# Mutations at the interface of a nanobody and dephospho-CoA kinase

The target is dephospho-CoA kinase from Aquificaceae.

Target sequence: MQYDWKKYEDKLKALREFLEKADALSPEVEAKLYLPGEEGAEKDAKVPYILLCYYTKENVCHKRKIELFEYYLQEDLKDLISKITSMAEEFAMEIEHSEYGGG

Starting nanobody, numbered sequentially along the chain: QVQLQESGGGLVQAGGSLRLSCAASGNISGIYYLGWYRQAPGKEREFVAAIVLDDITTYADSVKGRFTISRDNAKNTVYLQMNSLKPEDTAVYYCASGRRGYWGQGTQVTVSS

Modelled complex:
């Protein structure tokens, strides 16, 4: 659902800085924040989103997009980061426990 | 190269407590994700808890309120305090780092009825 995401600009800046410093949110998952209209963002993006990248042995990135609905940005930053970390762990488990037997 | 070594596992009765340690050696500069995972016999490995940038913690639903992860940077060690242990917590516990995953060899935790 689209909303005025620019009212959360300070929180989004802080989230980006956190993700860049942490570098990874699980042993194999990296995360990057994109804002609508930003270089590299999806052309039709309407809200900020996190792109998760799970790297396999073949150096292939399996991608998952998490759209940042307004209720995410209304939460305390540490709680938001903890939720994103949980989603990264779920994503990693889904990849690892799928057709290739994990690992 | 980073090496991780778990310790503190053992046999404990249900309702009891254990504290696991994960000591890191080698160059851990720029590694800010550390987490605990566990694997029971015949089951897939599952996430338990993580600490990011020293103070942001995340827990699996099954352990919230019972387990606490913490980090001591002076000792390059991460701890998992496990309280109110249940037989379902029986597993080999592994610590792991982010950034292309370094994994420890595991420590056995057995919770008896």
């Amino acid at each position: 659902m689209q909303y005025d995401w620019k009212k959360y600009e300070d929180k989004l800046k802080a989230l980006r800085e956190f993700l860049e410093k942490a570098d990874a949110l699980s042993p194999e998952v990296e995360a990057k924040l994109y804002l609508p209209g930003e270089e590299g963002a999806e052309k039709d993006a309407k809200v900020p989103y996190i792109l998760l990248c799970y790297y396999t042995k073949e150096n292939v990135c399996h991608k998952r997009k998490i759209e940042l609905f307004e209720y995410y940005l209304q939460e305390d930053l540490k709680d938001l980061i903890s939720k994103i970390t949980s989603m990264a762990e779920e994503f990693a488990m889904e990849i690892e426990h799928s057709e290739y037997g994990g690992g | 190269q980073v090496q991780l070594q778990e310790s503190g596992g053992g046999l404990v009765q249900a309702g009891g407590s254990l504290r696991l340690s994960c000591a890191a050696s080698g160059n851990i500069s720029g590694i800010y994700y550390l987490g605990w995972y566990r694997q029971a016999p015949g089951k897939e490995r599952e996430f338990v808890a993580a600490i990011v940038l020293d103070d942001i913690t995340t827990y699996a639903d099954s352990v919230k309120g019972r387990f606490t992860i913490s980090r001591d940077n002076a000792k390059n060690t991460v701890y998992l305090q496990m309280n109110s242990l249940k037989p379902e917590d029986t597993a080999v516990y592994y610590c792991a780092s982010g950034r292309r995953g370094y994994w420890g060899q595991g420590t056995q935790v057995t919770v008896s009825s």

All structures and binding effects described here are computed, and none is measured.

## CDR1, CDR2 and CDR3 around target residues 18–28

In round 1, the binder receives Y33R, L53W and T58A, and its predicted affinity falls sharply. In CDR1, Y33 lies against target loop residues L25, S26 and P27 and hydrogen-bonds to E89 on a target helix. Arginine forms a salt bridge with E89 but gives up the loop packing. In CDR2, W53 keeps the leucine's contacts with target F18 and K21, while A58 loses the threonine's hydrogen bonding to target S82. Binder R99 also loses its salt bridge to target D23. The mutations' effects cannot be separated, and the starting design remains the parent.

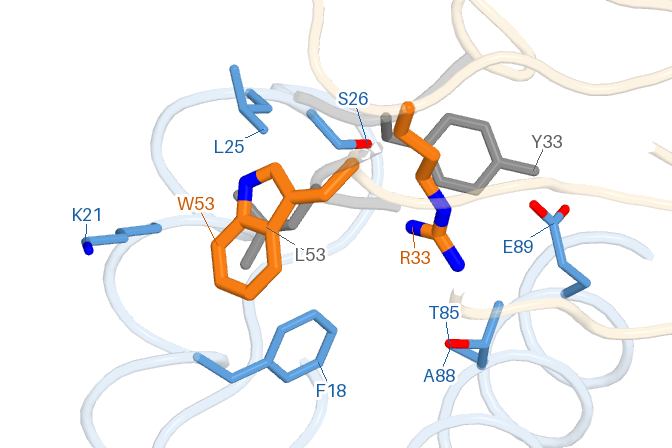
Y33R and L53W near target F18, K21, L25 and E89, with old side chains in gray, new ones in orange and target residues in blue. The close-ups each come from a single predicted structure, whose polar contacts are dashed; some don't hold up in repeat predictions, and the text doesn't count them.

In round 2, the Y32P form is predicted to perform on a par with the parent. Proline touches target K21 and A22 as tyrosine does, which suggests that these contacts do not need an aromatic ring. The mutation is not retained.

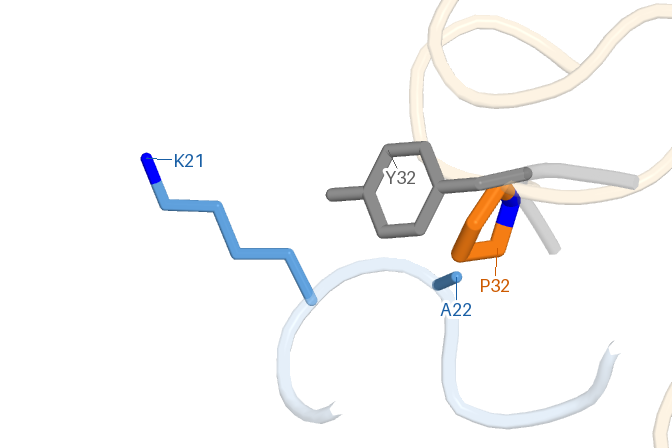
Y32P beside target K21 and A22.

With G30A, L53Y and R99G in round 3, the nanobody is expected to bind more strongly. Binder position 30 makes no lasting contact before or after, and Y53 takes over the packing against target F18 and K21. In CDR3, the R99 salt bridge to target D23 gives way to main-chain hydrogen bonds between G99 and target L25, S26 and E28. Binder R100 gains a salt bridge to target E28 and a hydrogen bond to target N59. Glycine plausibly lets the two backbones approach closely, although no variant isolates its effect. This triple mutant becomes the parent.

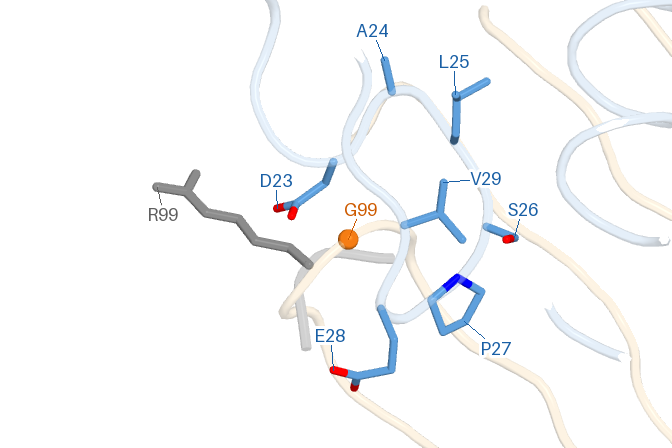
R99G along target residues D23 to V29.

## Binder positions 33 and 97 near target P27

When S97Y is introduced in round 4, predicted binding weakens. Serine and tyrosine both only graze target P27, and binder G99 loses its backbone bonds to target L25 and S26. The larger side chain may shift CDR3 out of register with the target loop. The parent keeps S97.

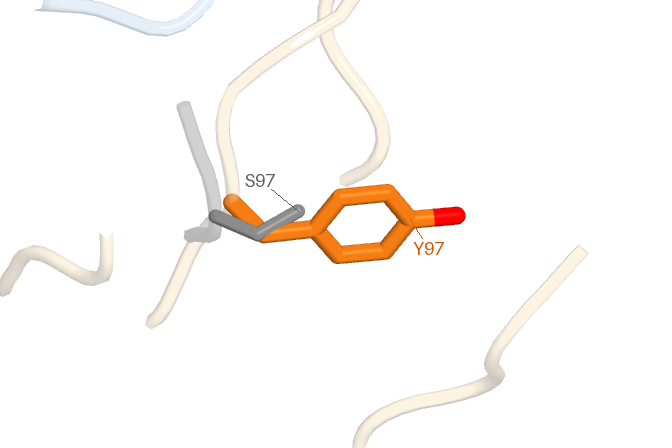
S97Y, with no target residue near enough to draw.

Round 5, Y33S, is a large predicted setback. The tyrosine covers target A24 through P27 and hydrogen-bonds to target E89, whereas serine merely brushes A24 and L25. Binder G99 also loses its bonds to target L25 and E28, and R100 its salt bridge. Serine still has a hydroxyl, so the ring's bulk and reach appear to be what is missing. Y33 stays.

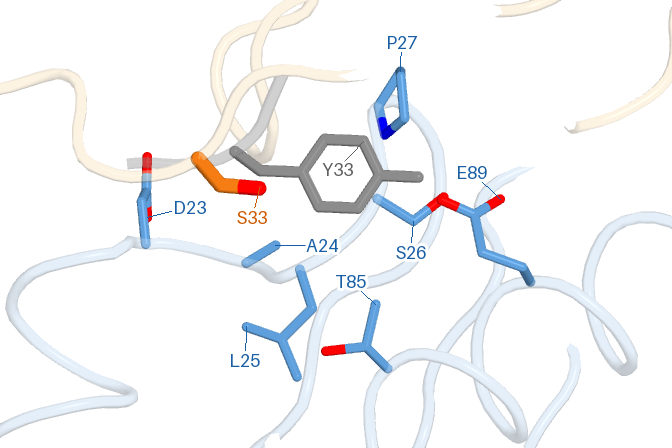
Y33S with target D23 to P27, T85 and E89.

The round 6 binder carries S97V and is predicted to underperform the parent. Like serine, valine hardly reaches target P27, while binder G99 loses its backbone bonds to target L25 and E28. As with tyrosine, a larger, more hydrophobic residue here seems to disturb the neighboring backbone pairing. The mutation is dropped.

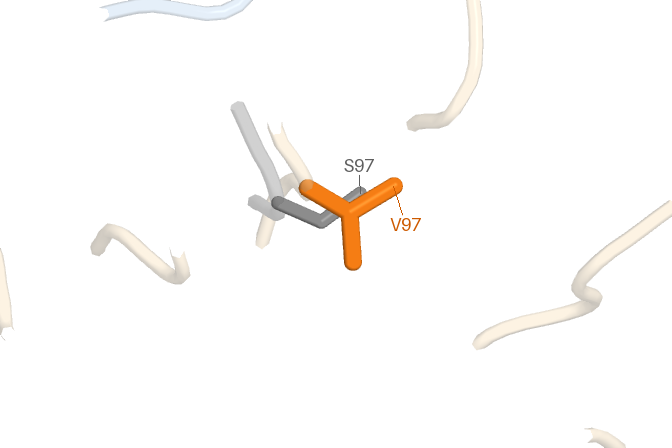
S97V, with no target residue within drawing range.

## CDR2 on the target helix and CDR3 on the target loop

Round 7 combines T57I, T58Q and R100S, and the variant's computed affinity decreases greatly. Binder position 57 loses its backbone hydrogen bond to target S82, although Q58 keeps the threonine's bonding to S82 and extends it to target S86. S100 retains none of the arginine's contacts with target E28, Y55 and N59. Losses in either loop could be responsible, and the parent is unchanged.

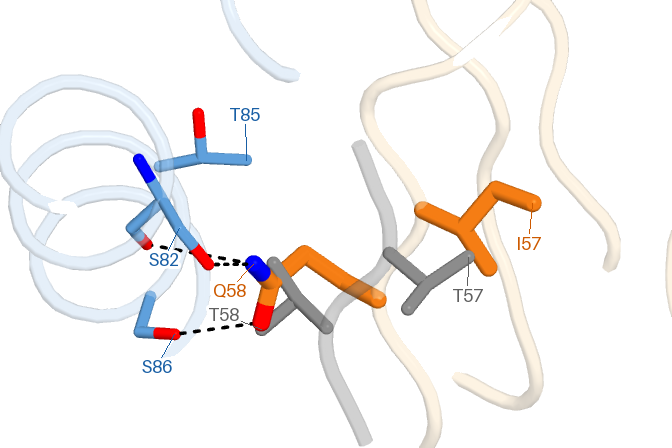
T58Q and T57I near target S82, T85 and S86.

In round 8, the form with Y32E, R100W and G101E is predicted to perform far worse than the parent. In the parent, Y32 touches target K21, R100 pairs with target E28, and G101 has no stable contact. The variant cannot be placed reliably, so its contacts are unknown. Removing a positive charge and adding negative ones may be unfavorable near target D23 and E28. None of these mutations is kept.

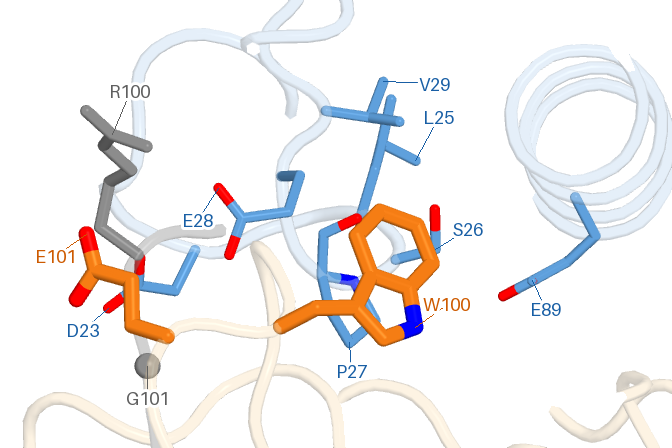
R100W and G101E overlaid on the parent's pose, near target D23, P27, E28 and E89.

With G99L in round 9, the nanobody is expected to bind less strongly. The glycine's backbone bonds to target L25, S26 and E28 are replaced by glancing contact with target D23 and P27, and binder R100 loses its salt bridge. A bulky side chain probably holds the backbones apart, and G99 stays.

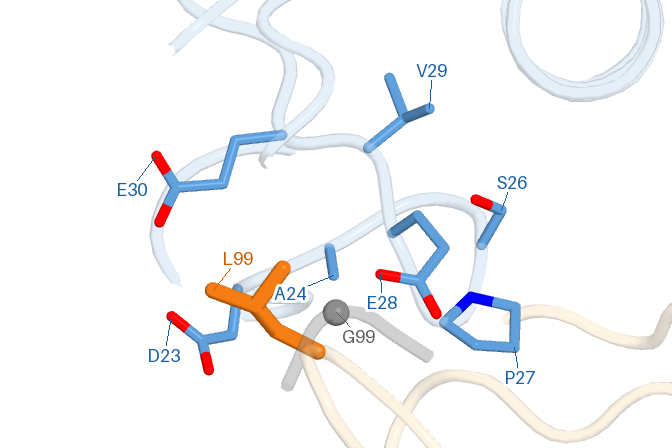
G99L near target D23, S26, P27 and E28.

When G98F is introduced in round 10, predicted binding weakens severely. Binder G98 lightly touches target D23, L25, S26 and P27, and the variant yields no dependable binding geometry. There may be no room for a phenyl ring so close to the loop. The parent keeps its glycine.

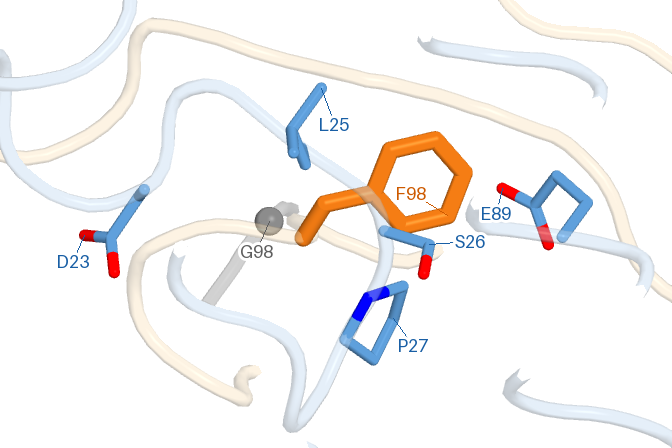
G98F overlaid on the parent's pose, with target D23, L25, S26, P27 and E89.

Round 11, D55Q, amounts to a major loss in predicted binding. The aspartate's salt bridge to target K78 becomes a hydrogen bond from neutral glutamine, and binder R100 switches from target E28 to E30. The result suggests that charge pairing with the lysine matters beyond simple polar contact. D55 is retained.

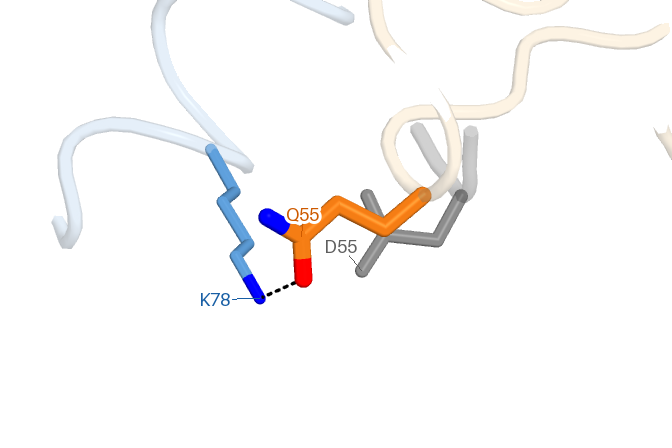
D55Q beside target K78.

The round 12 binder carries G99Y and falls below the parent in predicted binding. Tyrosine rests against target D23, A24, E28, E30 and Y55, but the glycine's backbone bonds disappear, as do the links from binder R100 to target E28 and N59. Broad side-chain packing apparently does not make up for this polar network. The mutation is not carried forward.

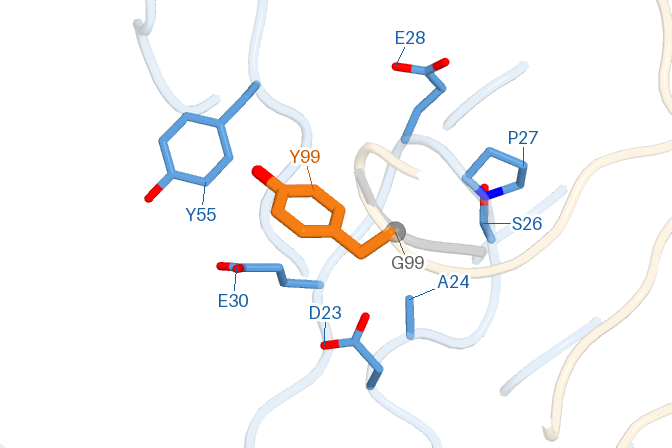
G99Y among target D23, A24, E28, E30 and Y55.

## CDR1 and CDR2 around target F18 to D23

In round 13, the Y32H variant's predicted affinity increases. Histidine preserves the tyrosine's contact with target K21 and also packs against target D23, hydrogen-bonding to it through both backbone and side chain. The compact imidazole may place a donor where neither tyrosine nor proline can. This variant becomes the parent.

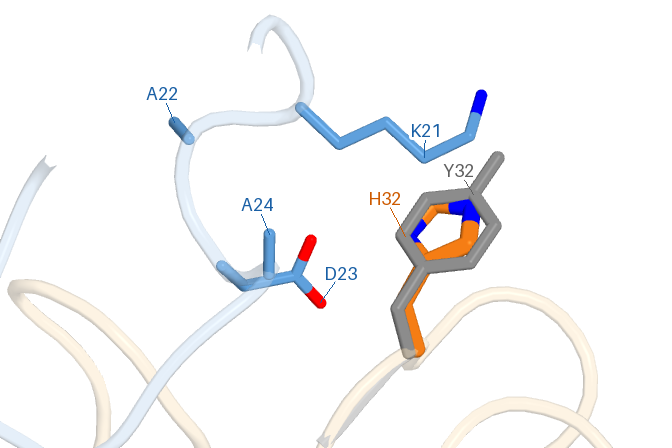
Y32H beside target K21 to A24.

In round 14, the form with Y53L, D55R and S97I performs far worse than the parent in the prediction. No trustworthy complex emerges, so the explanation rests on the parent's contacts. Leucine 53 already fits against target F18 and K21 in the starting design, making it the least likely cause. D55R replaces the partner of target K78 with a like charge, and S97I adds bulk where valine and tyrosine are both unfavorable. The set is discarded.

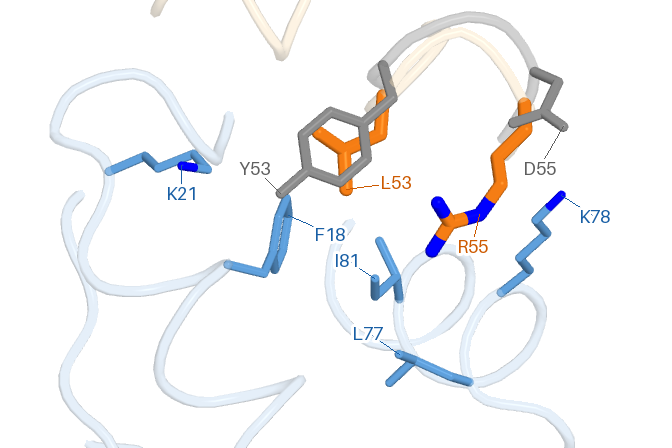
Y53L and D55R overlaid on the parent's pose, near target F18, K21, K78 and I81.

With H32R, V52G and Y53K in round 15, the nanobody is expected to bind much less strongly. In the parent, H32 bonds to target D23, while V52 and Y53 lie against target F18. The variant's placement is uncertain, but it plausibly strips hydrophobic cover from F18 and brings positive charges close to target K21. The individual effects are unresolved, and the parent stands.

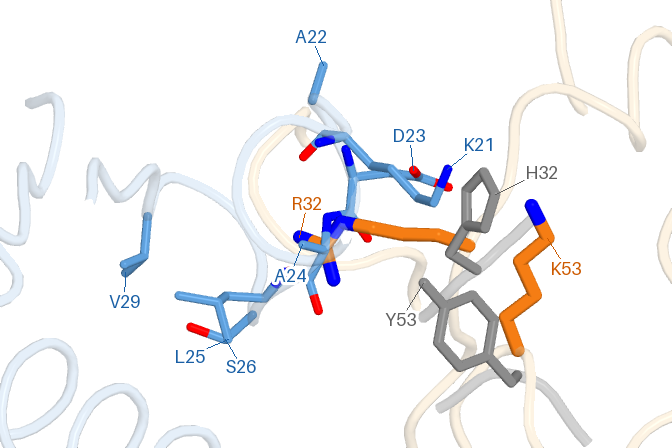
H32R and Y53K overlaid on the parent's pose, along target K21 to S26.

When Y33L is introduced in round 16, predicted binding drops steeply. The parent's Y33 makes a main-chain bond with target D23, lies on target A24 to S26, and hydrogen-bonds to target E89. The variant has no reliable modelled orientation. Together with the serine result, this suggests that neither hydrophobic bulk nor a hydroxyl suffices alone. Y33 is kept.

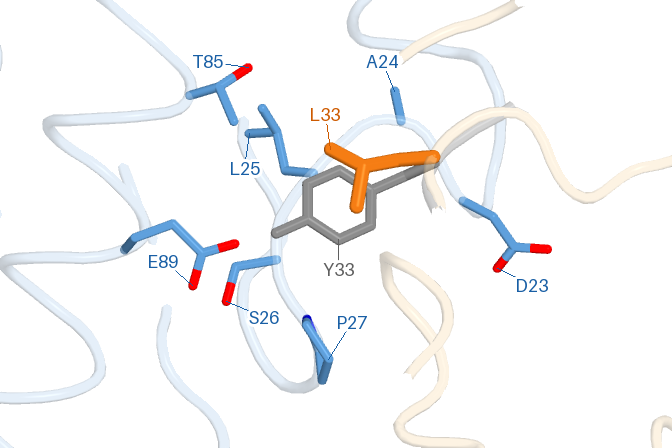
Y33L with target D23 to P27, T85 and E89.

## The interface as a whole

The best design is the round 13 variant, which carries G30A, Y32H, L53Y and R99G and is predicted to bind far better than the starting nanobody. Its interface is modelled with confidence.

Final sequence: QVQLQESGGGLVQAGGSLRLSCAASGNISAIHYLGWYRQAPGKEREFVAAIVYDDITTYADSVKGRFTISRDNAKNTVYLQMNSLKPEDTAVYYCASGGRGYWGQGTQVTVSS

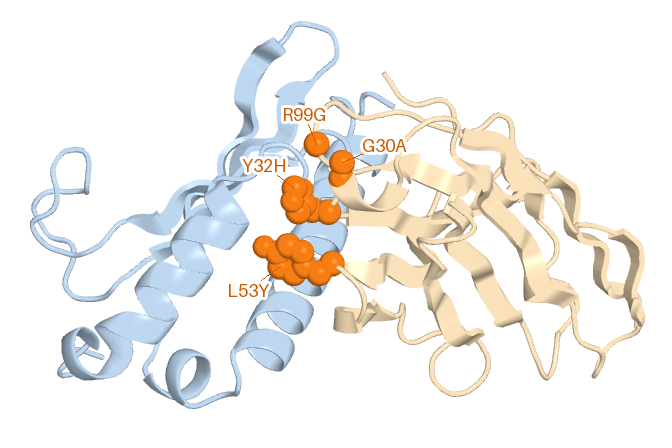
The final complex, with the target in pale blue, the binder in pale orange and side chains that differ from the start as orange spheres.

The predictions favor a binder that follows the target's K21–E28 loop closely. In CDR1, this means histidine at position 32 to bond with target D23, and tyrosine at 33 to span the loop and target E89. In CDR3, it means serine at 97 and glycines at 98 and 99, which appear to permit backbone pairing. Arginine at 100 complements target E28, although it is never mutated alone.

In CDR2, the predictions favor a negative charge at position 55, opposite target K78. The best design also keeps V52 and Y53 against the hydrophobic ring of target F18, and T57 and T58 bonded to target S82, but the evidence for these comes from combined mutations. Framework residues Y37, E44, R45, F47 and W103 contribute untested contacts around target P27, E89 and H97.

The predictions disfavor added bulk at binder positions 97–99, replacement of Y33 and loss of the charge at 55. New side-chain packing is unlikely to help if it displaces the backbone hydrogen bonds to the target loop.